The starting design is a 73-residue, three-helix minibinder against an ArsR family transcriptional regulator from Halapricum. Every structure and outcome here is computed, and none has been measured experimentally.

Target sequence: MDQTATGGWALVADNDGAAALIGAVLELDPDHSYTRSELADAAGVPLKDLYLSDALDELAAIGLLESVQDAEEATYEIVGDSTVYERAAAFEDAVREQVDPERQSA

Starting binder: SRPSVDEFVAFLERAAERAERDPSKVKNFRGDLLAAMIFAVAQGASDEELDELERRMLDLRDRVLRRLAEAAQ

Computed backbone of the complex, before any changes:
Amino acid sequence: MDQTATGGWALVADNDGAAALIGAVLELDPDHSYTRSELADAAGVPLKDLYLSDALDELAAIGLLESVQDAEEATYEIVGDSTVYERAAAFEDAVREQVDPERQSA
Amino acid sequence: SRPSVDEFVAFLERAAERAERDPSKVKNFRGDLLAAMIFAVAQGASDEELDELERRMLDLRDRVLRRLAEAAQ
């Protein structure tokens, strides 16, 4: 019960790297595979934060990412046709349109 | 089973209060909003629950931004 809903989301929510990672995942090309290093670069976070934070594993557990372990280096695919992806992307667009301090300051 | 909309909002309310008192926490709060949406979907929240959560999250975000703008003015 707590292990699937409350525990996973709380771990990600308390992690600064997870926020940046989620934003990057929503902007990257779906249906393409990315290494941990590529995801860290896209998110602007140090790679060690991704290993230490467990954020990628939590995002894979909820279906936003799919982990592919066939390669020498683990890769992740963005599941762009998932409800998780579609709903999150729509919310991000609403946030950008409604209030954007960076836009208003221009 | 899964957290209710009220349980998500209770957590987000505390995150919003931290961000209102400490501008360095605004980035964390934005991440909390995105995470809450993602996990609510993954846990099987209905469209009605997701719409309610989204509305309440946008209200919290607007409150945080308003209070930060007031402090800057």
């Amino acid at each position: 019960m707590d292990q699937t809903a409350t525990g996973g989301w709380a771990l990600v929510a308390d992690n600064d790297g997870a926020a940046a990672l989620i934003g990057a995942v929503l902007e990257l090309d779906p249906d393409h595979s990315y290494t941990r290093s590529e995801l860290a670069d896209a998110a602007g976070v140090p790679l060690k934060d991704l290993y230490l934070s467990d954020a990628l594993d939590e995002l894979a557990a909820i279906g936003l990412l799919e982990s592919v372990q066939d390669a020498e280096e683990a890769t992740y695919e963005i599941v762009g046709d998932s409800t998780v992806y579609e709903r999150a992307a729509a919310f991000e667009d609403a946030v950008r349109e409604q209030v954007d301090p960076e836009r208003q300051s221009a | 089973s899964r957290p209710s909309v009220d349980e998500f909002v209770a957590f987000l309310e505390r995150a919003a209060e931290r961000a209102e008192r400490d501008p360095s926490k605004v980035k964390n709060f934005r991440g909390d909003l995105l995470a809450a949406m993602i996990f609510a979907v993954a846990q099987g929240a209905s469209d009605e629950e997701l719409d309610e959560l989204e509305r309440r999250m946008l209200d919290l975000r607007d409150r945080v931004l308003r209070r930060l703008a007031e402090a800057a003015q």

The binder's second helix lies along a mostly hydrophobic target surface that includes Trp9, Ile22, Ile62, Val84 and Phe91. Its first helix leans on the target's Trp9 and Ala13, while its third covers Phe91 and forms salt bridges with Arg87. Each trial mutates the best binder so far, called the template, and is compared with it.

## Trial 1: position 39

The mutation p.Phe39Trp is expected to strengthen the complex. In the binder's second helix, Phe39 packs against the target's Gly8, Trp9, Val12 and Ile62. Tryptophan keeps these neighbours and also reaches Glu58 and Leu59, so its larger ring probably covers more of the site. This variant becomes the template.

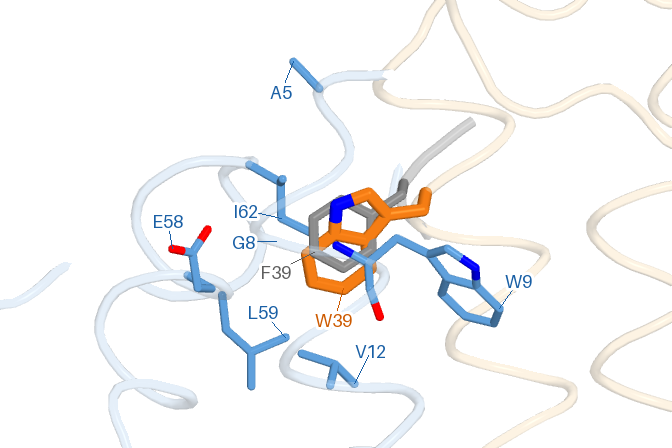
The p.Phe39Trp site, with the old side chain in gray, the new one in orange and target residues, including Trp9, Glu58, Leu59 and Ile62, in blue. Here and below, any dashes link polar atoms that lie close in one sampled model; some don't hold up in repeat predictions, and the text doesn't count them.

## Trial 2: position 31

The verdict on p.Gly31Ser is reduced predicted binding. Gly31, in the second helix, just grazes the target's Ala19 and Ile22. The serine variant cannot be placed reliably, so its contacts are unknown, but the helices may pass too closely here for even a small polar side chain. Glycine stays.

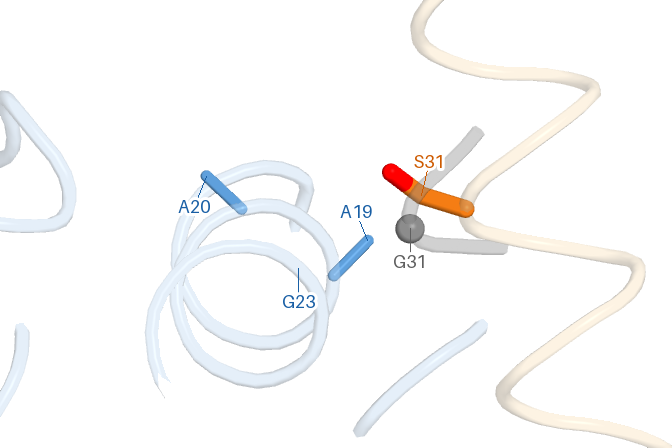
The p.Gly31Ser site with the target's Ala19, Ala20 and Gly23.

## Trial 3: position 35

With p.Ala35Met in place, the modelled binder plausibly binds worse. Ala35, a helical turn beyond Gly31, lightly touches the target's Trp9, Val12 and Ile22. Methionine suits such hydrophobic neighbours chemically, yet the variant has no dependable binding geometry, which suggests a lack of room. The template keeps alanine.

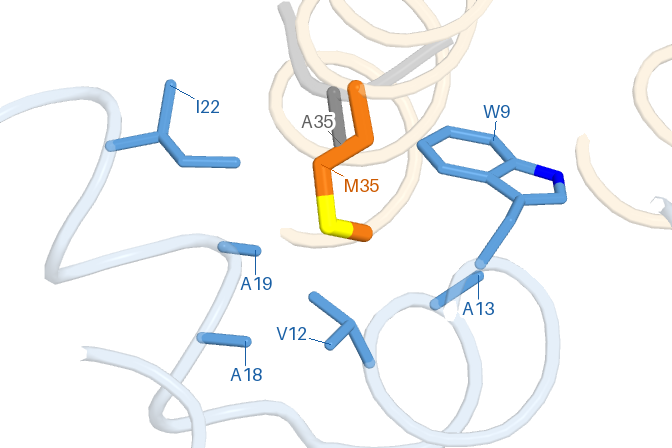
The p.Ala35Met site with the target's Trp9, Val12, Ala19 and Ile22.

## Trial 4: position 11

For p.Phe11Val, predicted affinity declines from the template. Phe11 extends from the binder's first helix to the target's Trp9 and Ala13. With valine, the arrangement of the complex is uncertain. A short, branched side chain probably cannot span that distance, and it also suits a helix less well. Phenylalanine is retained.

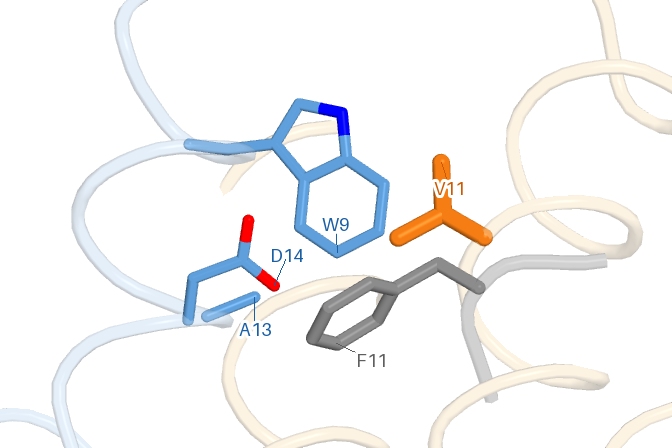
The p.Phe11Val site with the target's Trp9, Ala13 and Asp14.

## Trial 5: position 2

With p.Arg2Lys present, the binder's grip is predicted to stay about the same. In the binder's N-terminal loop, neither arginine nor lysine makes a lasting contact with the target, and the positive charge is preserved. The template is unchanged.

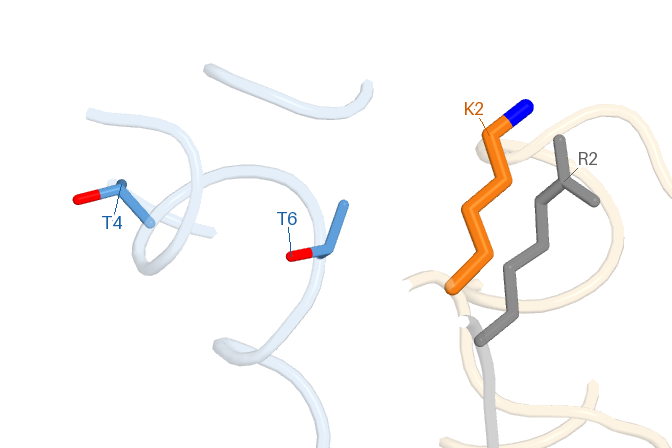
The p.Arg2Lys site with the target's Thr4 and Thr6.

## Trial 6: position 35

The computed effect of p.Ala35Phe is strongly detrimental. A rigid ring replaces the methyl group that brushes the target's Trp9, Val12 and Ile22, and no trustworthy pose emerges. Together with the methionine result, this points to a tight space, where a flexible chain fits poorly and a bulky ring fits worse. Alanine stays.

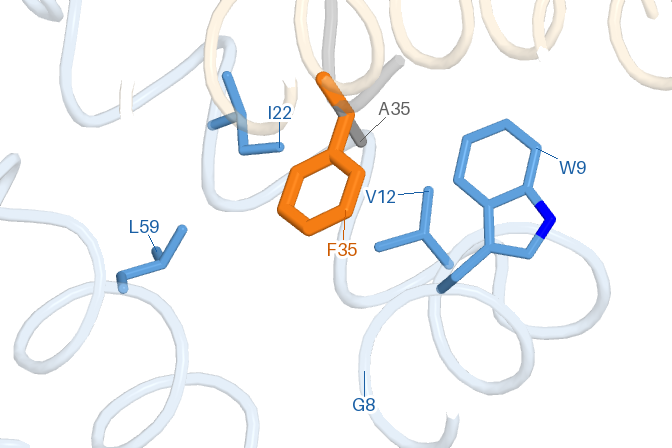
The p.Ala35Phe site with the target's Trp9, Val12, Ile22 and Leu59.

## Trial 7: position 50

The mutation p.Leu50Met is expected to weaken the complex considerably. Leu50, in the third helix, has only marginal contact with the target's Arg87, and the methionine variant's placement is unresolved. That contact does not explain so large a loss, though leucine may help position the binder's own helices. The mutation is dropped.

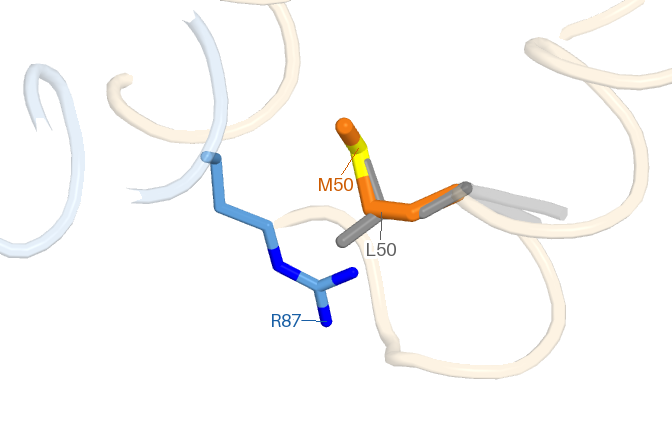
The p.Leu50Met site with the target's Arg87.

## Trial 8: positions 3, 39 and 57

The verdict on p.Pro3Thr, p.Trp39Ile and p.Met57Thr together is reduced predicted binding. In the template, Pro3 rests on the target's Thr6, Trp39 covers the patch around Trp9 and Ile62, and Met57 in the third helix packs against Phe91. The variant has no reliable pose. Smaller side chains at 39 and 57 could leave hydrophobic surface uncovered, but no single mutation can be blamed. None is kept.

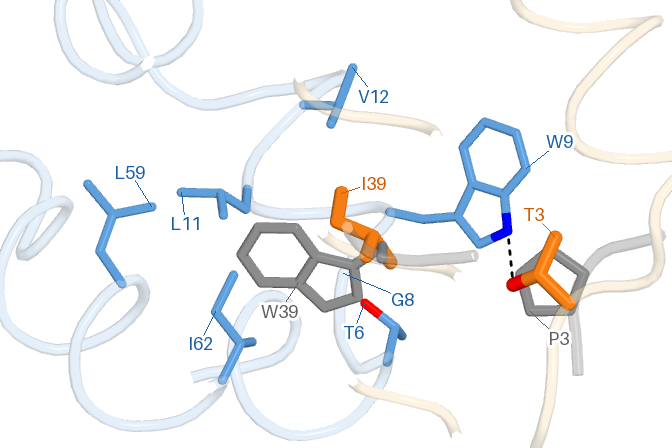
The p.Trp39Ile and p.Pro3Thr sites with the target's Thr6, Trp9, Leu59 and Ile62.

## Trial 9: position 3

With p.Pro3Leu in place, the modelled binder plausibly binds better. Proline in the N-terminal loop contacts the target's Thr6, whereas leucine reaches both Thr6 and Trp9. Extra hydrophobic packing against the tryptophan ring is a likely reason. Leu3 joins Trp39 in the template.

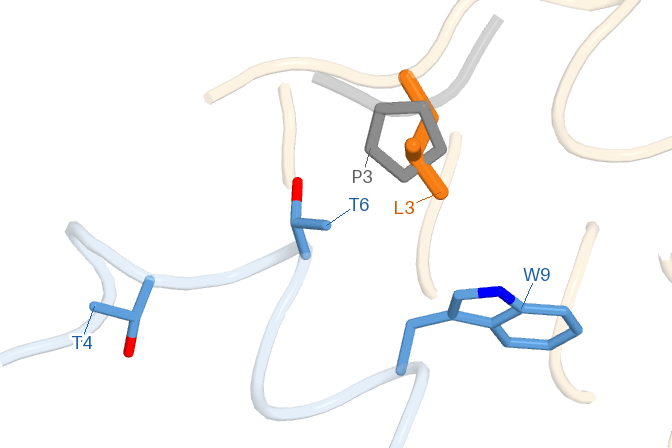
The p.Pro3Leu site with the target's Thr4, Thr6 and Trp9.

## Trial 10: position 54

For p.Glu54Leu, predicted affinity falls far below the template's. Glu54, in the third helix, forms a salt bridge with the target's Arg87 and also packs against Phe91. The leucine variant cannot be positioned with confidence. Leucine could offer packing but no negative charge, so the ion pair is probably important. Glutamate stays.

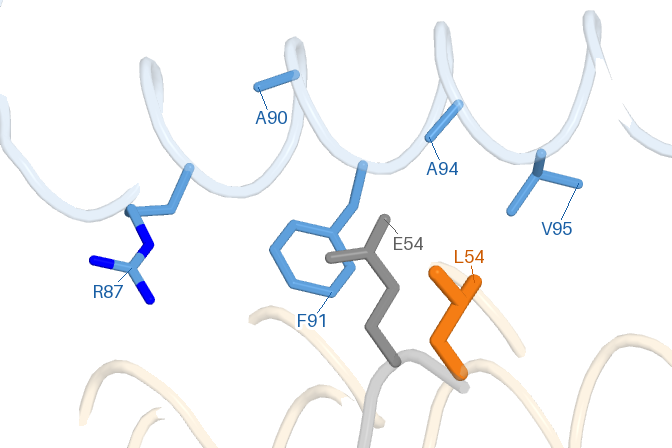
The p.Glu54Leu site with the target's Arg87, Ala90 and Phe91.

## Trial 11: position 38

With p.Ile38Lys present, the binder's hold is predicted to loosen sharply. Ile38, in the second helix, sits against the target's Ile62, Val84 and Ala88. No credible pose is found with lysine, which would presumably have to bury a charge among these nonpolar residues without a partner. The template keeps isoleucine.

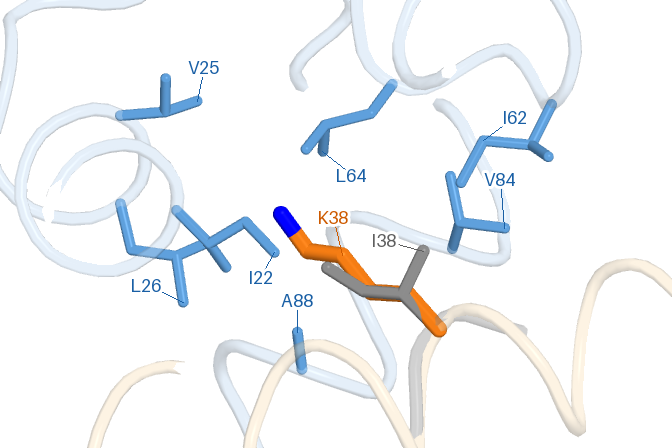
The p.Ile38Lys variant laid onto the template's pose, with the target's Ile22, Ile62, Val84 and Ala88.

## Trial 12: position 3

The computed effect of p.Leu3Met is detrimental. Methionine keeps leucine's contact with the target's Trp9 but loses Thr6. Elsewhere, the binder's Leu58 loses its packing on the target's Val95 and Gln98, and the binder's Arg30 comes near the like-charged target Arg96. The cost may therefore involve a shift across the interface as well as local fit. Leucine stays.

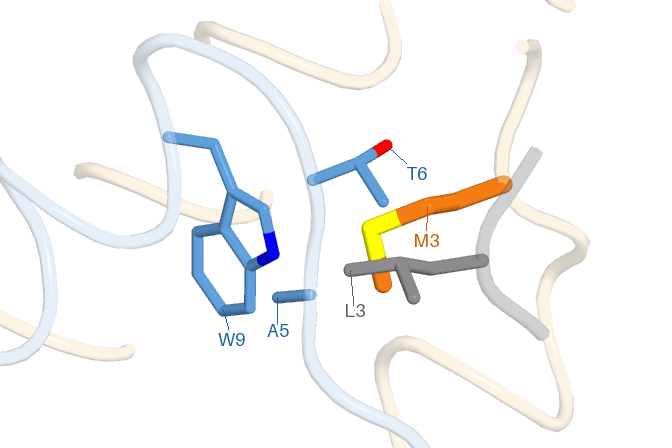
The p.Leu3Met site with the target's Ala5, Thr6 and Trp9.

## Trial 13: position 33

The mutation p.Leu33Met is expected to strengthen the complex. Both side chains pack against the target's Phe91 from the second helix, and the binder's Asn28 regains a hydrogen bond to the target's Asp16 seen in the starting design. Flexible methionine may settle better against the ring, although the local contacts do not establish a cause. Met33 enters the template.

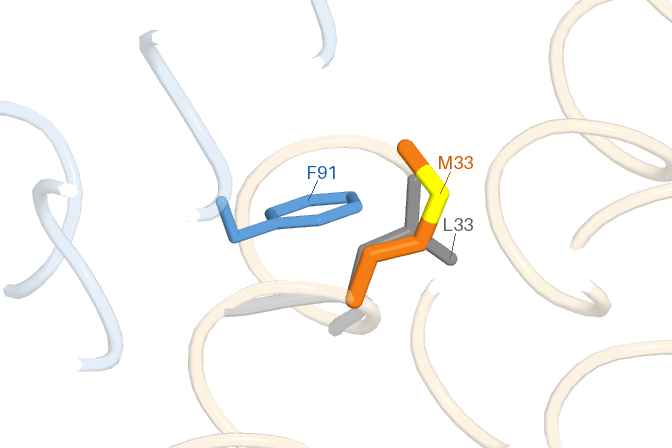
The p.Leu33Met site with the target's Phe91.

## Trial 14: position 30

The verdict on p.Arg30Lys is reduced predicted binding. From the second helix, Arg30 forms salt bridges with the target's Glu27 and Glu92, while lysine makes no persistent contact. The binder's Leu50 also loses a hydrogen bond to the target's Arg87, and Leu58 loses contact with Ala94 and Gln98, although the binder's Arg61 gains a hydrogen bond to the target's Val95 backbone. Arginine's longer reach and broad guanidinium group probably let it engage both acids, so charge alone seems insufficient. Arginine is retained.

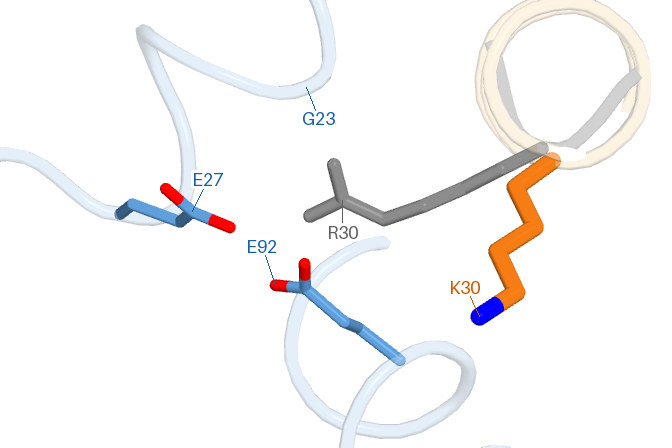
The p.Arg30Lys site with the target's Gly23, Glu27 and Glu92.

## Trial 15: positions 28, 39 and 43

With p.Asn28Val, p.Trp39Phe and p.Gln43Gly in place, the modelled binder plausibly binds better. All lie in the second helix. Val28 still packs against the target's Asp16 but cannot make asparagine's hydrogen bond. Phe39 keeps the target's Gly8, Trp9, Leu59 and Ile62 while giving up Ala5, Val12 and Glu58. Gly43 loses glutamine's faint touch on Ala5, and the binder's Arg30 adds packing on the target's Glu27.

These mostly lost contacts do not explain the gain, and no mutation can be credited alone. In particular, this does not show that phenylalanine beats tryptophan, which is favored when tested singly. All three are carried forward.

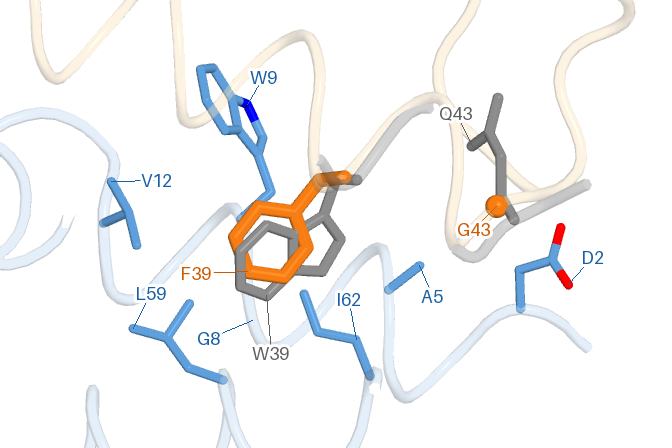
The p.Trp39Phe and p.Gln43Gly sites with the target's Ala5, Trp9, Leu59 and Ile62.

## Trial 16: position 61

For p.Arg61His, predicted affinity shows no real departure from the template. Histidine keeps arginine's packing on the target's Val95, from the third helix, and adds a hydrogen bond to Gln98. Elsewhere, the binder's Val28 moves from the target's Asp16 to Asp14 and Asn15, and the binder's Asp32 gains a hydrogen bond to the Asp14 backbone. However, the binder's Lys25 loses its salt bridge to Asp16, and Arg30 its packing on Glu27. The gains and losses may cancel, and Arg61 stays.

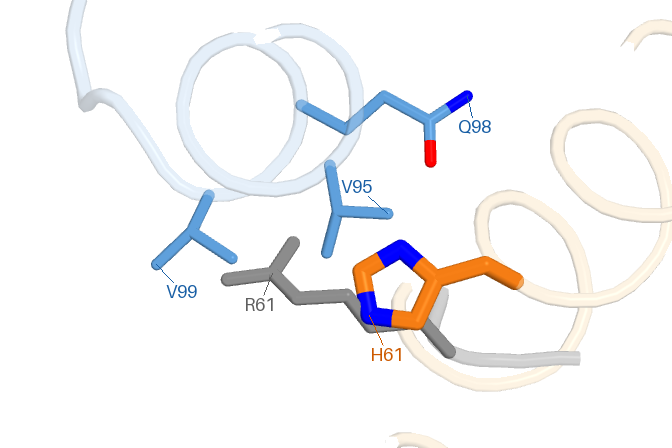
The p.Arg61His site with the target's Val95, Gln98 and Val99.

## The resulting design

The best design comes from trial 15 and carries p.Pro3Leu, p.Asn28Val, p.Leu33Met and p.Gln43Gly, with position 39 back at phenylalanine. It is predicted to bind far better than the start, through a confidently modelled interface.

Final binder: SRLSVDEFVAFLERAAERAERDPSKVKVFRGDMLAAMIFAVAGGASDEELDELERRMLDLRDRVLRRLAEAAQ

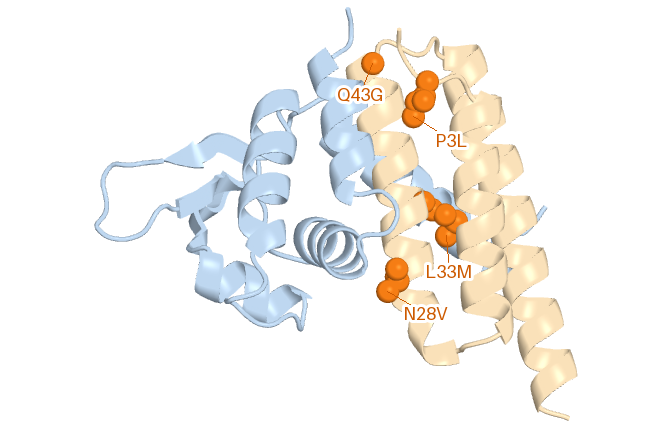
The final complex, with the target in pale blue, the binder in pale orange and side chains that differ from the start as orange spheres.

Against this target, the predictions favor hydrophobic cover around Trp9, supplied by the binder's Leu3, Phe11 and an aromatic residue at 39. They favor nonpolar Ile38 against the target's Ile62, Val84 and Ala88, and methionine at 33 against Phe91, which the binder's Met37, Met57 and Leu58 also cover. The preferred charges are glutamate at binder position 54 for the target's Arg87, and arginine at 30 for its Glu27 and Glu92.

The predictions disfavor enlarging the binder's Gly31 or Ala35, shortening Phe11, putting a charge at 38 or removing the one at 54. Even conservative swaps need checking, since methionine for leucine is predicted to help at 33 but hurt at 3 and, badly, at 50. Binder positions 2 and 61 appear more tolerant, at least of the substitutions tried.